Engineer: The target is a RelE/ParE family toxin of a type II toxin-antitoxin system, from Candidatus Uhrbacteria, and the binder is a nanobody.

Target sequence: MFQVFISDDAGEFVRSLPKDAREKMKDIFRALQFYPQTKHLRMKKLTGQEVFRIRVGRYRILCEIDGKMCRIDINAINDRKDVYR

Starting design: QVQLVESGGALVQPGGSLRLSCAASGFTVSKKNMRWYRQAPGKEREWVAGMYVKNNVISYEDSVKGRFTISRDDARNTVYLQMNSLKPEDTAVYYCNVIIGQLYWGQGTQVTVSS

The predicted pose of the binder on its target:
Amino acid sequence: MFQVFISDDAGEFVRSLPKDAREKMKDIFRALQFYPQTKHLRMKKLTGQEVFRIRVGRYRILCEIDGKMCRIDINAINDRKDVYR
Amino acid sequence: QVQLVESGGALVQPGGSLRLSCAASGFTVSKKNMRWYRQAPGKEREWVAGMYVKNNVISYEDSVKGRFTISRDDARNTVYLQMNSLKPEDTAVYYCNVIIGQLYWGQGTQVTVSS
Repeated sequence: MFQVFISDDAGEFVRSLPKDAREKMKDIFRALQFYPQTKHLRMKKLTGQEVFRIRVGRYRILCEIDGKMCRIDINAINDRKDVYR
Repeated sequence: QVQLVESGGALVQPGGSLRLSCAASGFTVSKKNMRWYRQAPGKEREWVAGMYVKNNVISYEDSVKGRFTISRDDARNTVYLQMNSLKPEDTAVYYCNVIIGQLYWGQGTQVTVSS
């Protein structure tokens, strides 16, 4: 079972979300503990990288997955309008 | 704003050593996950080493383990990759990266190990 670590930046972002979006993010983080059994998630490995993007409505999660250490680091969460971010 | 600048790449003989630097600006390196990647001609970028803030973990790709060491200097806001016992297979452009809202890469520094 994978351990999910939330960066300070990602944690701050989640706390700022409306309640429904915040609860959906928490559900995603719980589901990630069962990686690679995550077919229901819209996950894409970025080409040539150990970084994954997960789409959650208008939001995008960027995370790293280390299979040897069984850890997932949630590095960033942003709005699809990442031009202003 | 966020900027990463790699340096230290050079031509070296097999068995030689190099230290690469990744000078960061716009953020504090000790507070973000920092990673080194490399890309040989015609190949995809491959992960080499990472420093992970949560639980202070350092991890390496198997082929460099024991030969490469990632470290940082907080006063200079710089991450290093010490590369020892270099092999021709280590020839690549080396990049550092960070994720702050989005993925940022440096321009890369060329390492060539030639017999």

How does it sit?

Analyst: Structures and outcomes alike come from computation, with nothing measured experimentally. Numbering runs sequentially along each chain. The binder covers a face made largely of strands. In CDR1, K32 and R35 form salt bridges with target D9 and E64. CDR2 lies over target F5, M69 and R71, while I99 in CDR3 rests against target V51, L62 and N75. Framework residues Y37, W47 and W105 meet the target loop at Q49 and E50.

Engineer: The first trial is I100V, in CDR3. What happens?

Analyst: Predicted affinity increases, and this becomes the incumbent, the design that further edits build on. Neither isoleucine nor the smaller valine holds a steady contact with the target, so the contacts leave the gain unexplained.

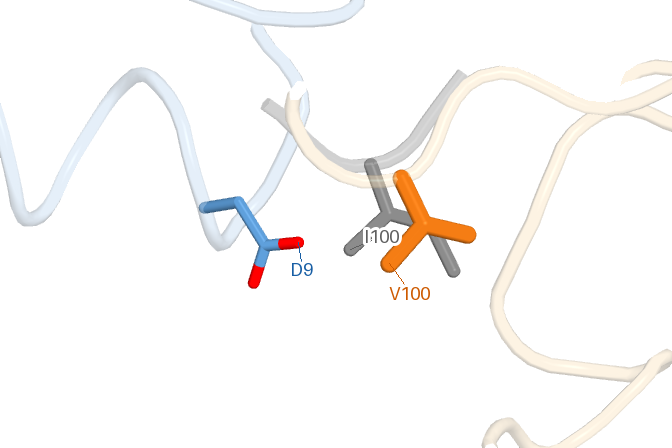
Binder edit I100V with target D9, showing the old side chain in gray, the new one in orange and target residues in blue. Throughout, dashed lines are the polar contacts of just the one model drawn; the text follows the consensus of the predictions, so the two can differ.

Engineer: What about Q102D, in the same loop?

Analyst: Predicted affinity is essentially unchanged, so Q102 stays. Glutamine only grazes target L62, whereas aspartate lies against target Y84 and hydrogen-bonds to it. A new bond need not pay off, perhaps because burying a carboxylate costs its contacts with water.

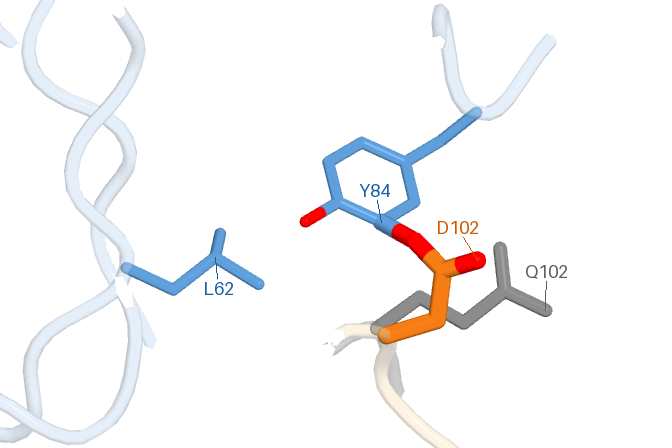
Binder edit Q102D with target L62 and Y84.

Engineer: And I58T in CDR2 together with L103I in CDR3?

Analyst: The pair is computed to be favorable, and both join the incumbent. Neither old residue has a steady target contact. Now T58 brushes target M69, and I103 lightly meets target L46, Q49, V51 and L62. Binder Y52 also leaves M69 to lie against target E64 and D66, hydrogen-bonding to D66. That shift may matter, but neither edit can be credited alone.

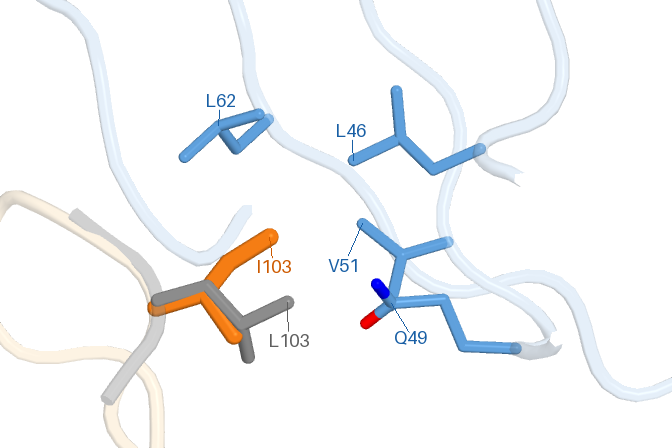
Binder edit L103I with target L46, Q49, V51 and L62.

Engineer: How do Y52N and T58Q fare, both in CDR2?

Analyst: This is expected to be a much weaker binder, and both are dropped. In the incumbent, Y52 spans target E64, D66, R71 and D73, while T58 just reaches M69. The variant has no reliable placement, so its contacts cannot be read. Losing the broad ring is a plausible cause, though the paired edits leave that open.

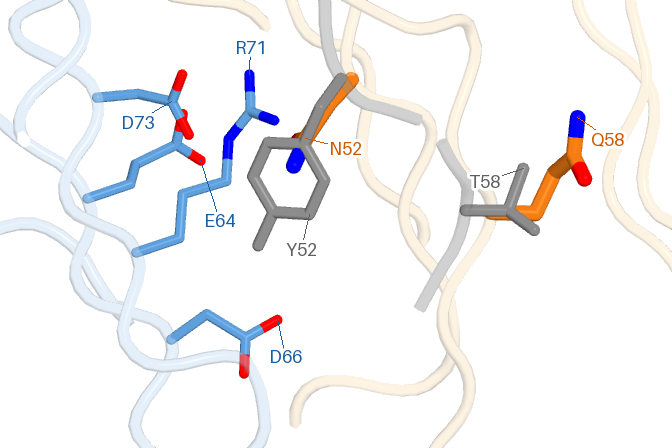
Binder edits Y52N and T58Q with target E64, D66, R71 and D73.

Engineer: What do N55R and V57P do in that loop?

Analyst: They come out about level by the score, and the incumbent stands. Arginine keeps the contact with target F5 but lacks asparagine's hydrogen bond to target R71. Proline touches target M69, as valine does, and adds R71. The changes may each be minor, or they may cancel.

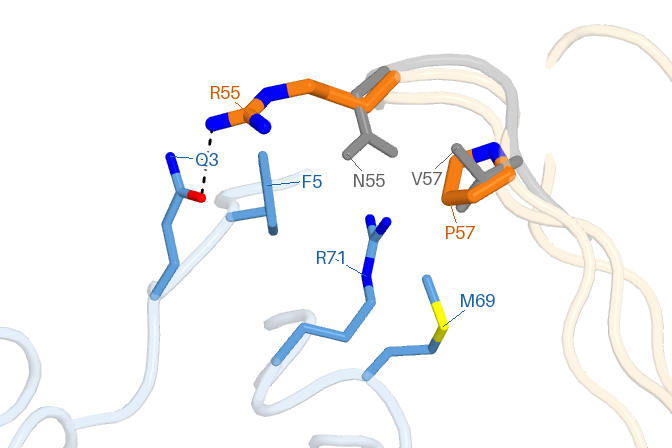
Binder edits N55R and V57P with target Q3, F5, M69 and R71.

Engineer: Next is N97Y, at the base of CDR3.

Analyst: It is computed to be neutral and is not kept. Asparagine skims target Q49, while the longer tyrosine hydrogen-bonds to it and presses against both it and target V51. However, binder R35 loses packing with target E64, as does Y52 with E64 and D66, which may offset the gain.

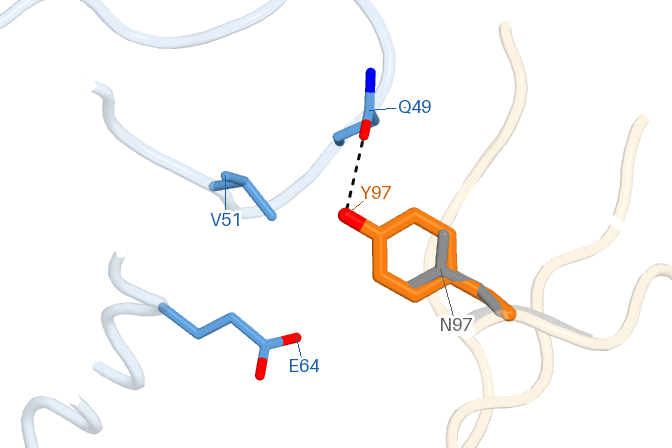
Binder edit N97Y with target Q49, V51 and E64.

Engineer: What comes of K54R in CDR2 with G101P in CDR3?

Analyst: They are predicted to destabilize the complex severely and are set aside. Arginine retains lysine's contact with target F5, its bond to the I6 backbone and its salt bridge with D8, but loses S7 and the backbone bond to R71. Glycine's backbone bonds to target N78, whereas proline, which has no amide hydrogen to donate, only grazes target L62, A76 and N78. Either edit could be responsible.

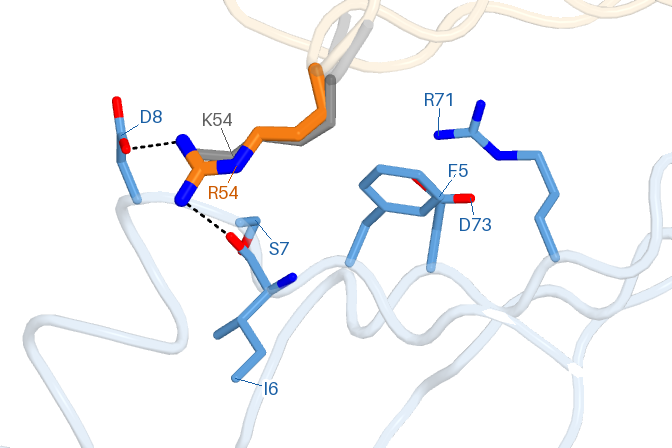
Binder edit K54R with target F5, I6, S7, D8, R71 and D73.

Engineer: And Y52T alone?

Analyst: Predicted affinity decreases sharply, so Y52 remains. No dependable pose emerges. Threonine has a hydroxyl too, but is probably too short to cover target E64, D66, R71 and D73 as tyrosine does. A single edit at this position is enough for a large loss.

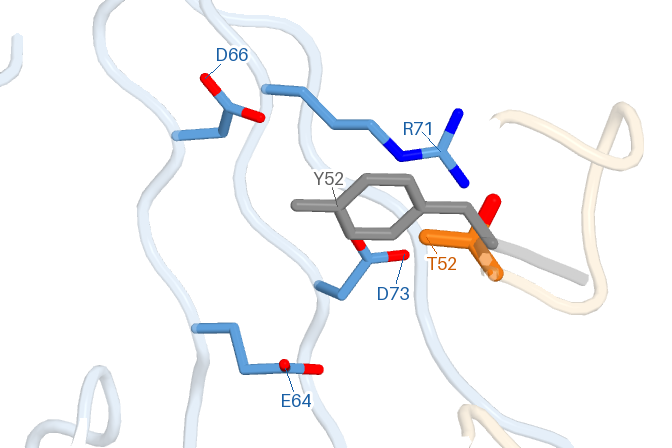
Binder edit Y52T with target E64, D66, R71 and D73.

Engineer: What does Y52E give?

Analyst: It is far inferior by the score and is discarded, again with an uncertain pose. Glutamate could pair with target R71 in principle, but would bring negative charge toward target E64, D66 and D73. Asparagine, threonine and glutamate all lack the ring, suggesting that this patch favors a broad, uncharged side chain.

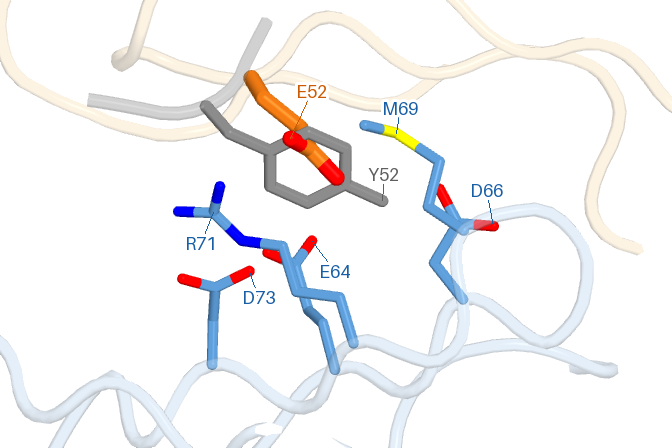
Binder edit Y52E with target E64, D66, M69, R71 and D73.

Engineer: How about I99V, in CDR3?

Analyst: The edit is computed to be highly unfavorable, and I99 stays. Isoleucine sits against target V51 and N75; valine keeps N75 but trades V51 for L62. Binder I103 takes up V51, while Y37 loses target Q49 and its bond to the E50 backbone, and Y52 loses E64. Isoleucine's extra carbon may help seat the wider interface.

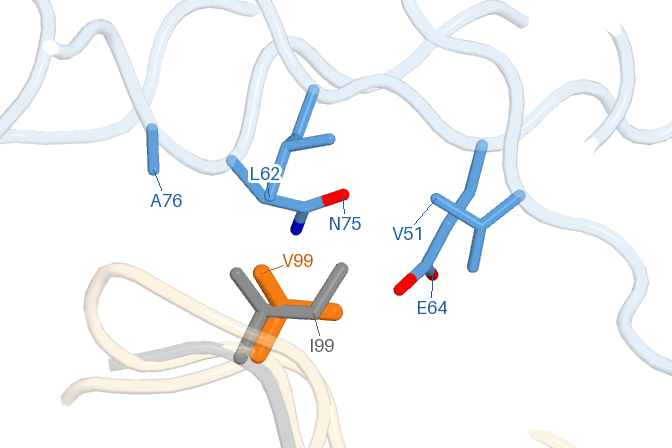
Binder edit I99V with target V51, L62, E64, N75 and A76.

Engineer: Back in CDR2, what about N55K?

Analyst: Predicted affinity holds about steady, leaving the incumbent in place. Like arginine earlier, lysine contacts target F5 without the hydrogen bond to target R71, so that bond appears dispensable.

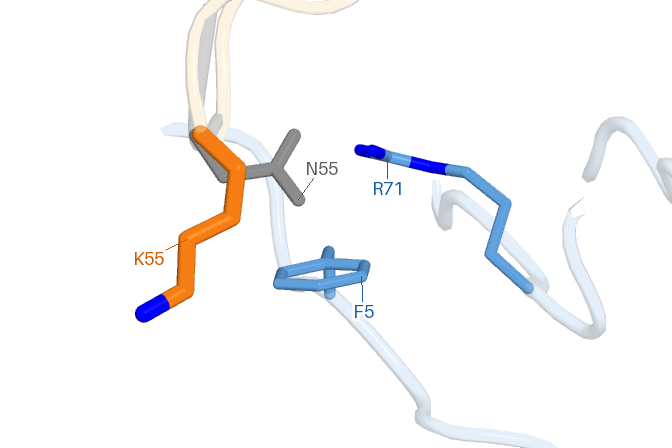
Binder edit N55K with target F5 and R71.

Engineer: And N33D in CDR1 combined with K54Y in CDR2?

Analyst: A much weaker binder is expected, so neither is adopted. N33 hydrogen-bonds to target D73 and K54 pairs with target D8, but the variant cannot be placed with confidence. Aspartate might repel D73, and tyrosine might fit poorly near target F5. This trial cannot separate the two.

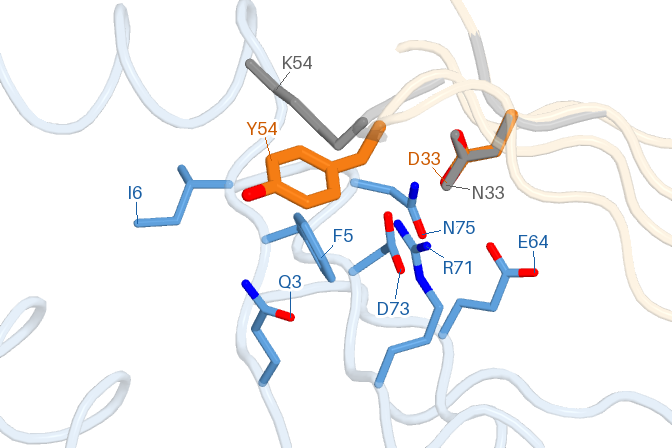
Binder edits K54Y and N33D, laid onto the earlier design's pose, with target Q3, F5, I6, E64, R71, D73 and N75.

Engineer: What happens with N55Q?

Analyst: Predicted affinity decreases, and N55 is retained. Glutamine keeps target F5 and the R71 bond, and adds packing against R71 and D73 and a bond to D73. But binder N33 switches from D73 to target N75, and Y52 loses its hold on target D66. Since lysine and arginine are tolerated here, the cost probably lies in this rearrangement more than in length.

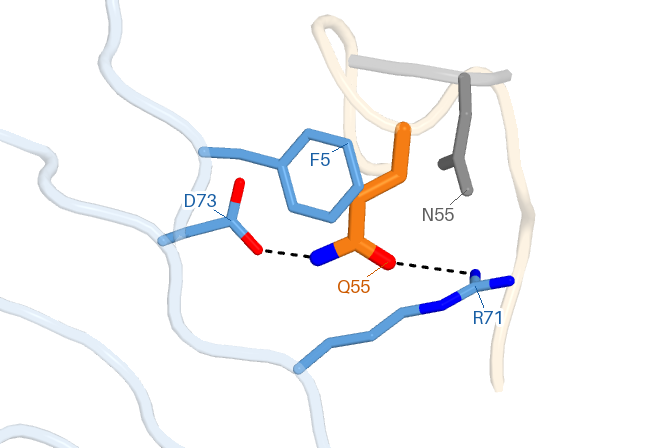
Binder edit N55Q with target F5, R71 and D73.

Engineer: And its neighbor, with K54I?

Analyst: There is no appreciable change by the score, so K54 stays. Isoleucine gives up the links to target I6, S7 and D8, but preserves the F5 contact and the backbone bond to R71. Binder N55 also loses its R71 bond. The salt bridge with D8 seems optional, perhaps because a hydrophobic side chain beside F5 serves as well.

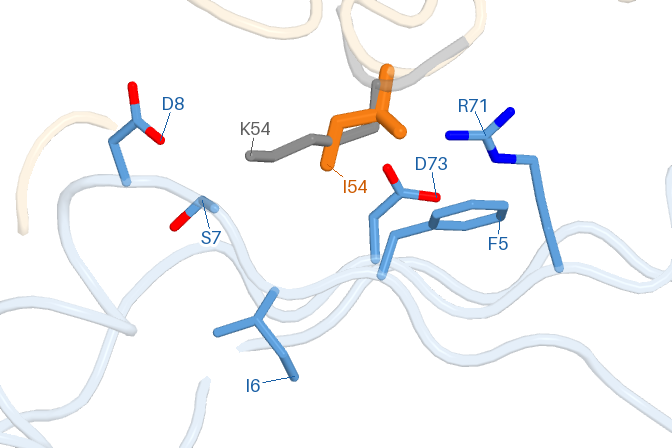
Binder edit K54I with target F5, I6, S7, D8, R71 and D73.

Engineer: What is the effect of S59R, at the end of CDR2?

Analyst: It is predicted to destabilize the complex and is left out. Serine's hydrogen bond to target D66 becomes a salt bridge, and the contact with target M69 persists. Yet binder Y52 loses D66, and N33 moves from target D73 to N75, just as with N55Q. The bulky arginine may gain its partner at tyrosine's expense.

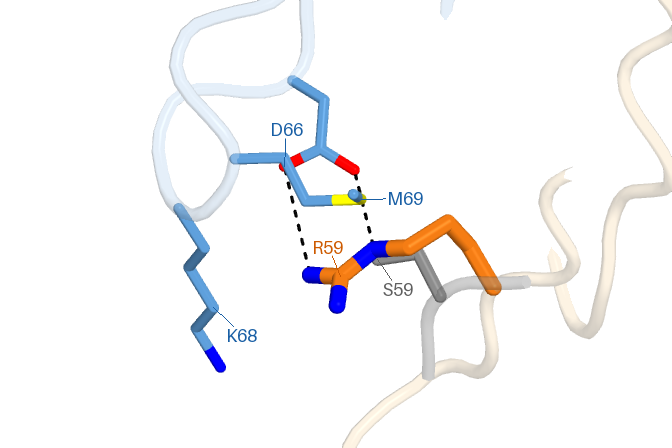
Binder edit S59R with target D66, K68 and M69.

Engineer: How does R35H do, in CDR1?

Analyst: This is expected to be a stronger binder, and it becomes the incumbent. Histidine still lies against target E64, with a hydrogen bond replacing the salt bridge. Binder Y52 loses its E64 contact and N55 its bond to target R71. The contacts offer no clear reason for the gain, though a compact ring may be easier to bury than a long, charged arginine.

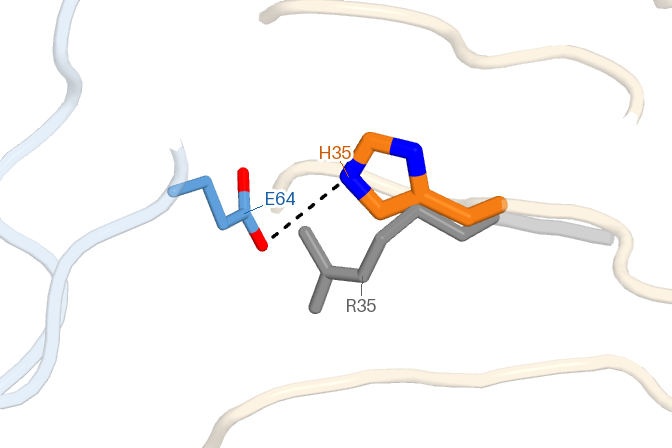
Binder edit R35H with target E64.

Engineer: What about V57T, in CDR2?

Analyst: The computed effect is negligible, and V57 remains. Valine rests against target M69, while the similarly shaped but more polar threonine only brushes M69 and R71. Close hydrophobic contact here seems to add little.

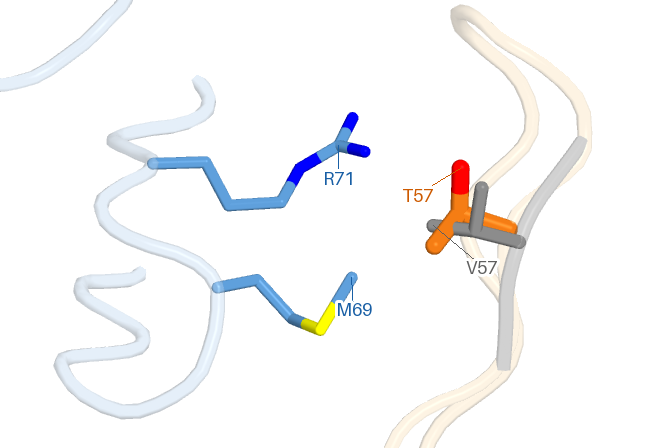
Binder edit V57T with target M69 and R71.

Engineer: And N33L in CDR1 with N55P in CDR2?

Analyst: Predicted affinity decreases greatly, and the incumbent is unchanged. N33 hydrogen-bonds to target E64 and D73; leucine touches D73 but cannot make those bonds. Proline keeps target F5, but binder K54 loses its bond to the target I6 backbone, and framework R45 its bond to the G48 backbone. Stranded carboxylates or an altered loop could each explain the loss.

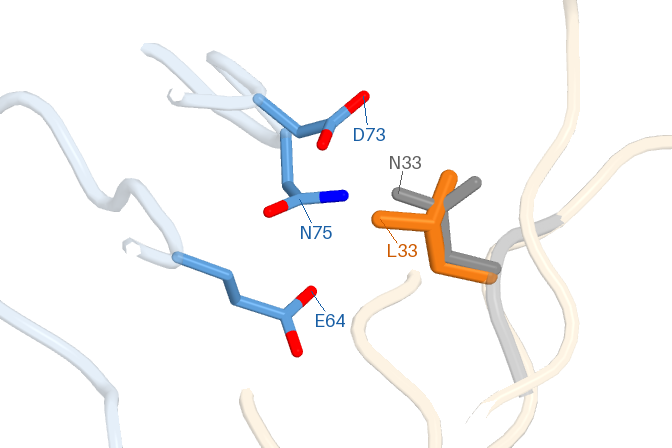
Binder edit N33L with target E64, D73 and N75.

Engineer: Which design is best overall?

Analyst: The one carrying R35H, I58T, I100V and L103I, which is far superior to the start by the score and has a confidently predicted interface.

Final design: QVQLVESGGALVQPGGSLRLSCAASGFTVSKKNMHWYRQAPGKEREWVAGMYVKNNVTSYEDSVKGRFTISRDDARNTVYLQMNSLKPEDTAVYYCNVIVGQIYWGQGTQVTVSS

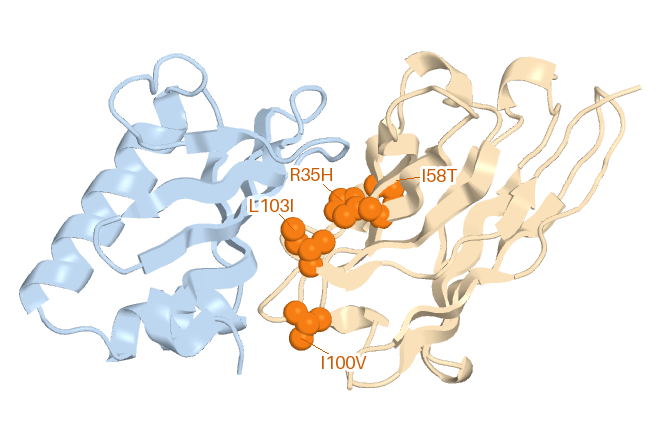
The whole final complex, with the target pale blue, the binder pale orange and side chains that differ from the start as orange spheres.

Engineer: So what does this target want from a binder?

Analyst: The predictions favor neutral hydrogen-bonding side chains across its acidic patch of E64, D66 and D73: tyrosine at binder position 52, histidine at 35, serine at 59 and probably asparagine at 33, which is only tested in pairs. They also favor isoleucine at 99 against target V51 and N75. The best design retains G101's backbone bond to target N78 and the framework contacts along G48, Q49 and E50, though no trial isolates their worth.

Binder positions 54, 55 and 57, near target F5 and M69, accept some substitutions, as do 97 and 102. The predictions argue against replacing Y52 with a smaller or acidic residue, shortening I99, or adding bonds that pull Y52 away from target D66. An extra salt bridge or hydrogen bond is no sure gain in predicted affinity when it unsettles the contacts around it.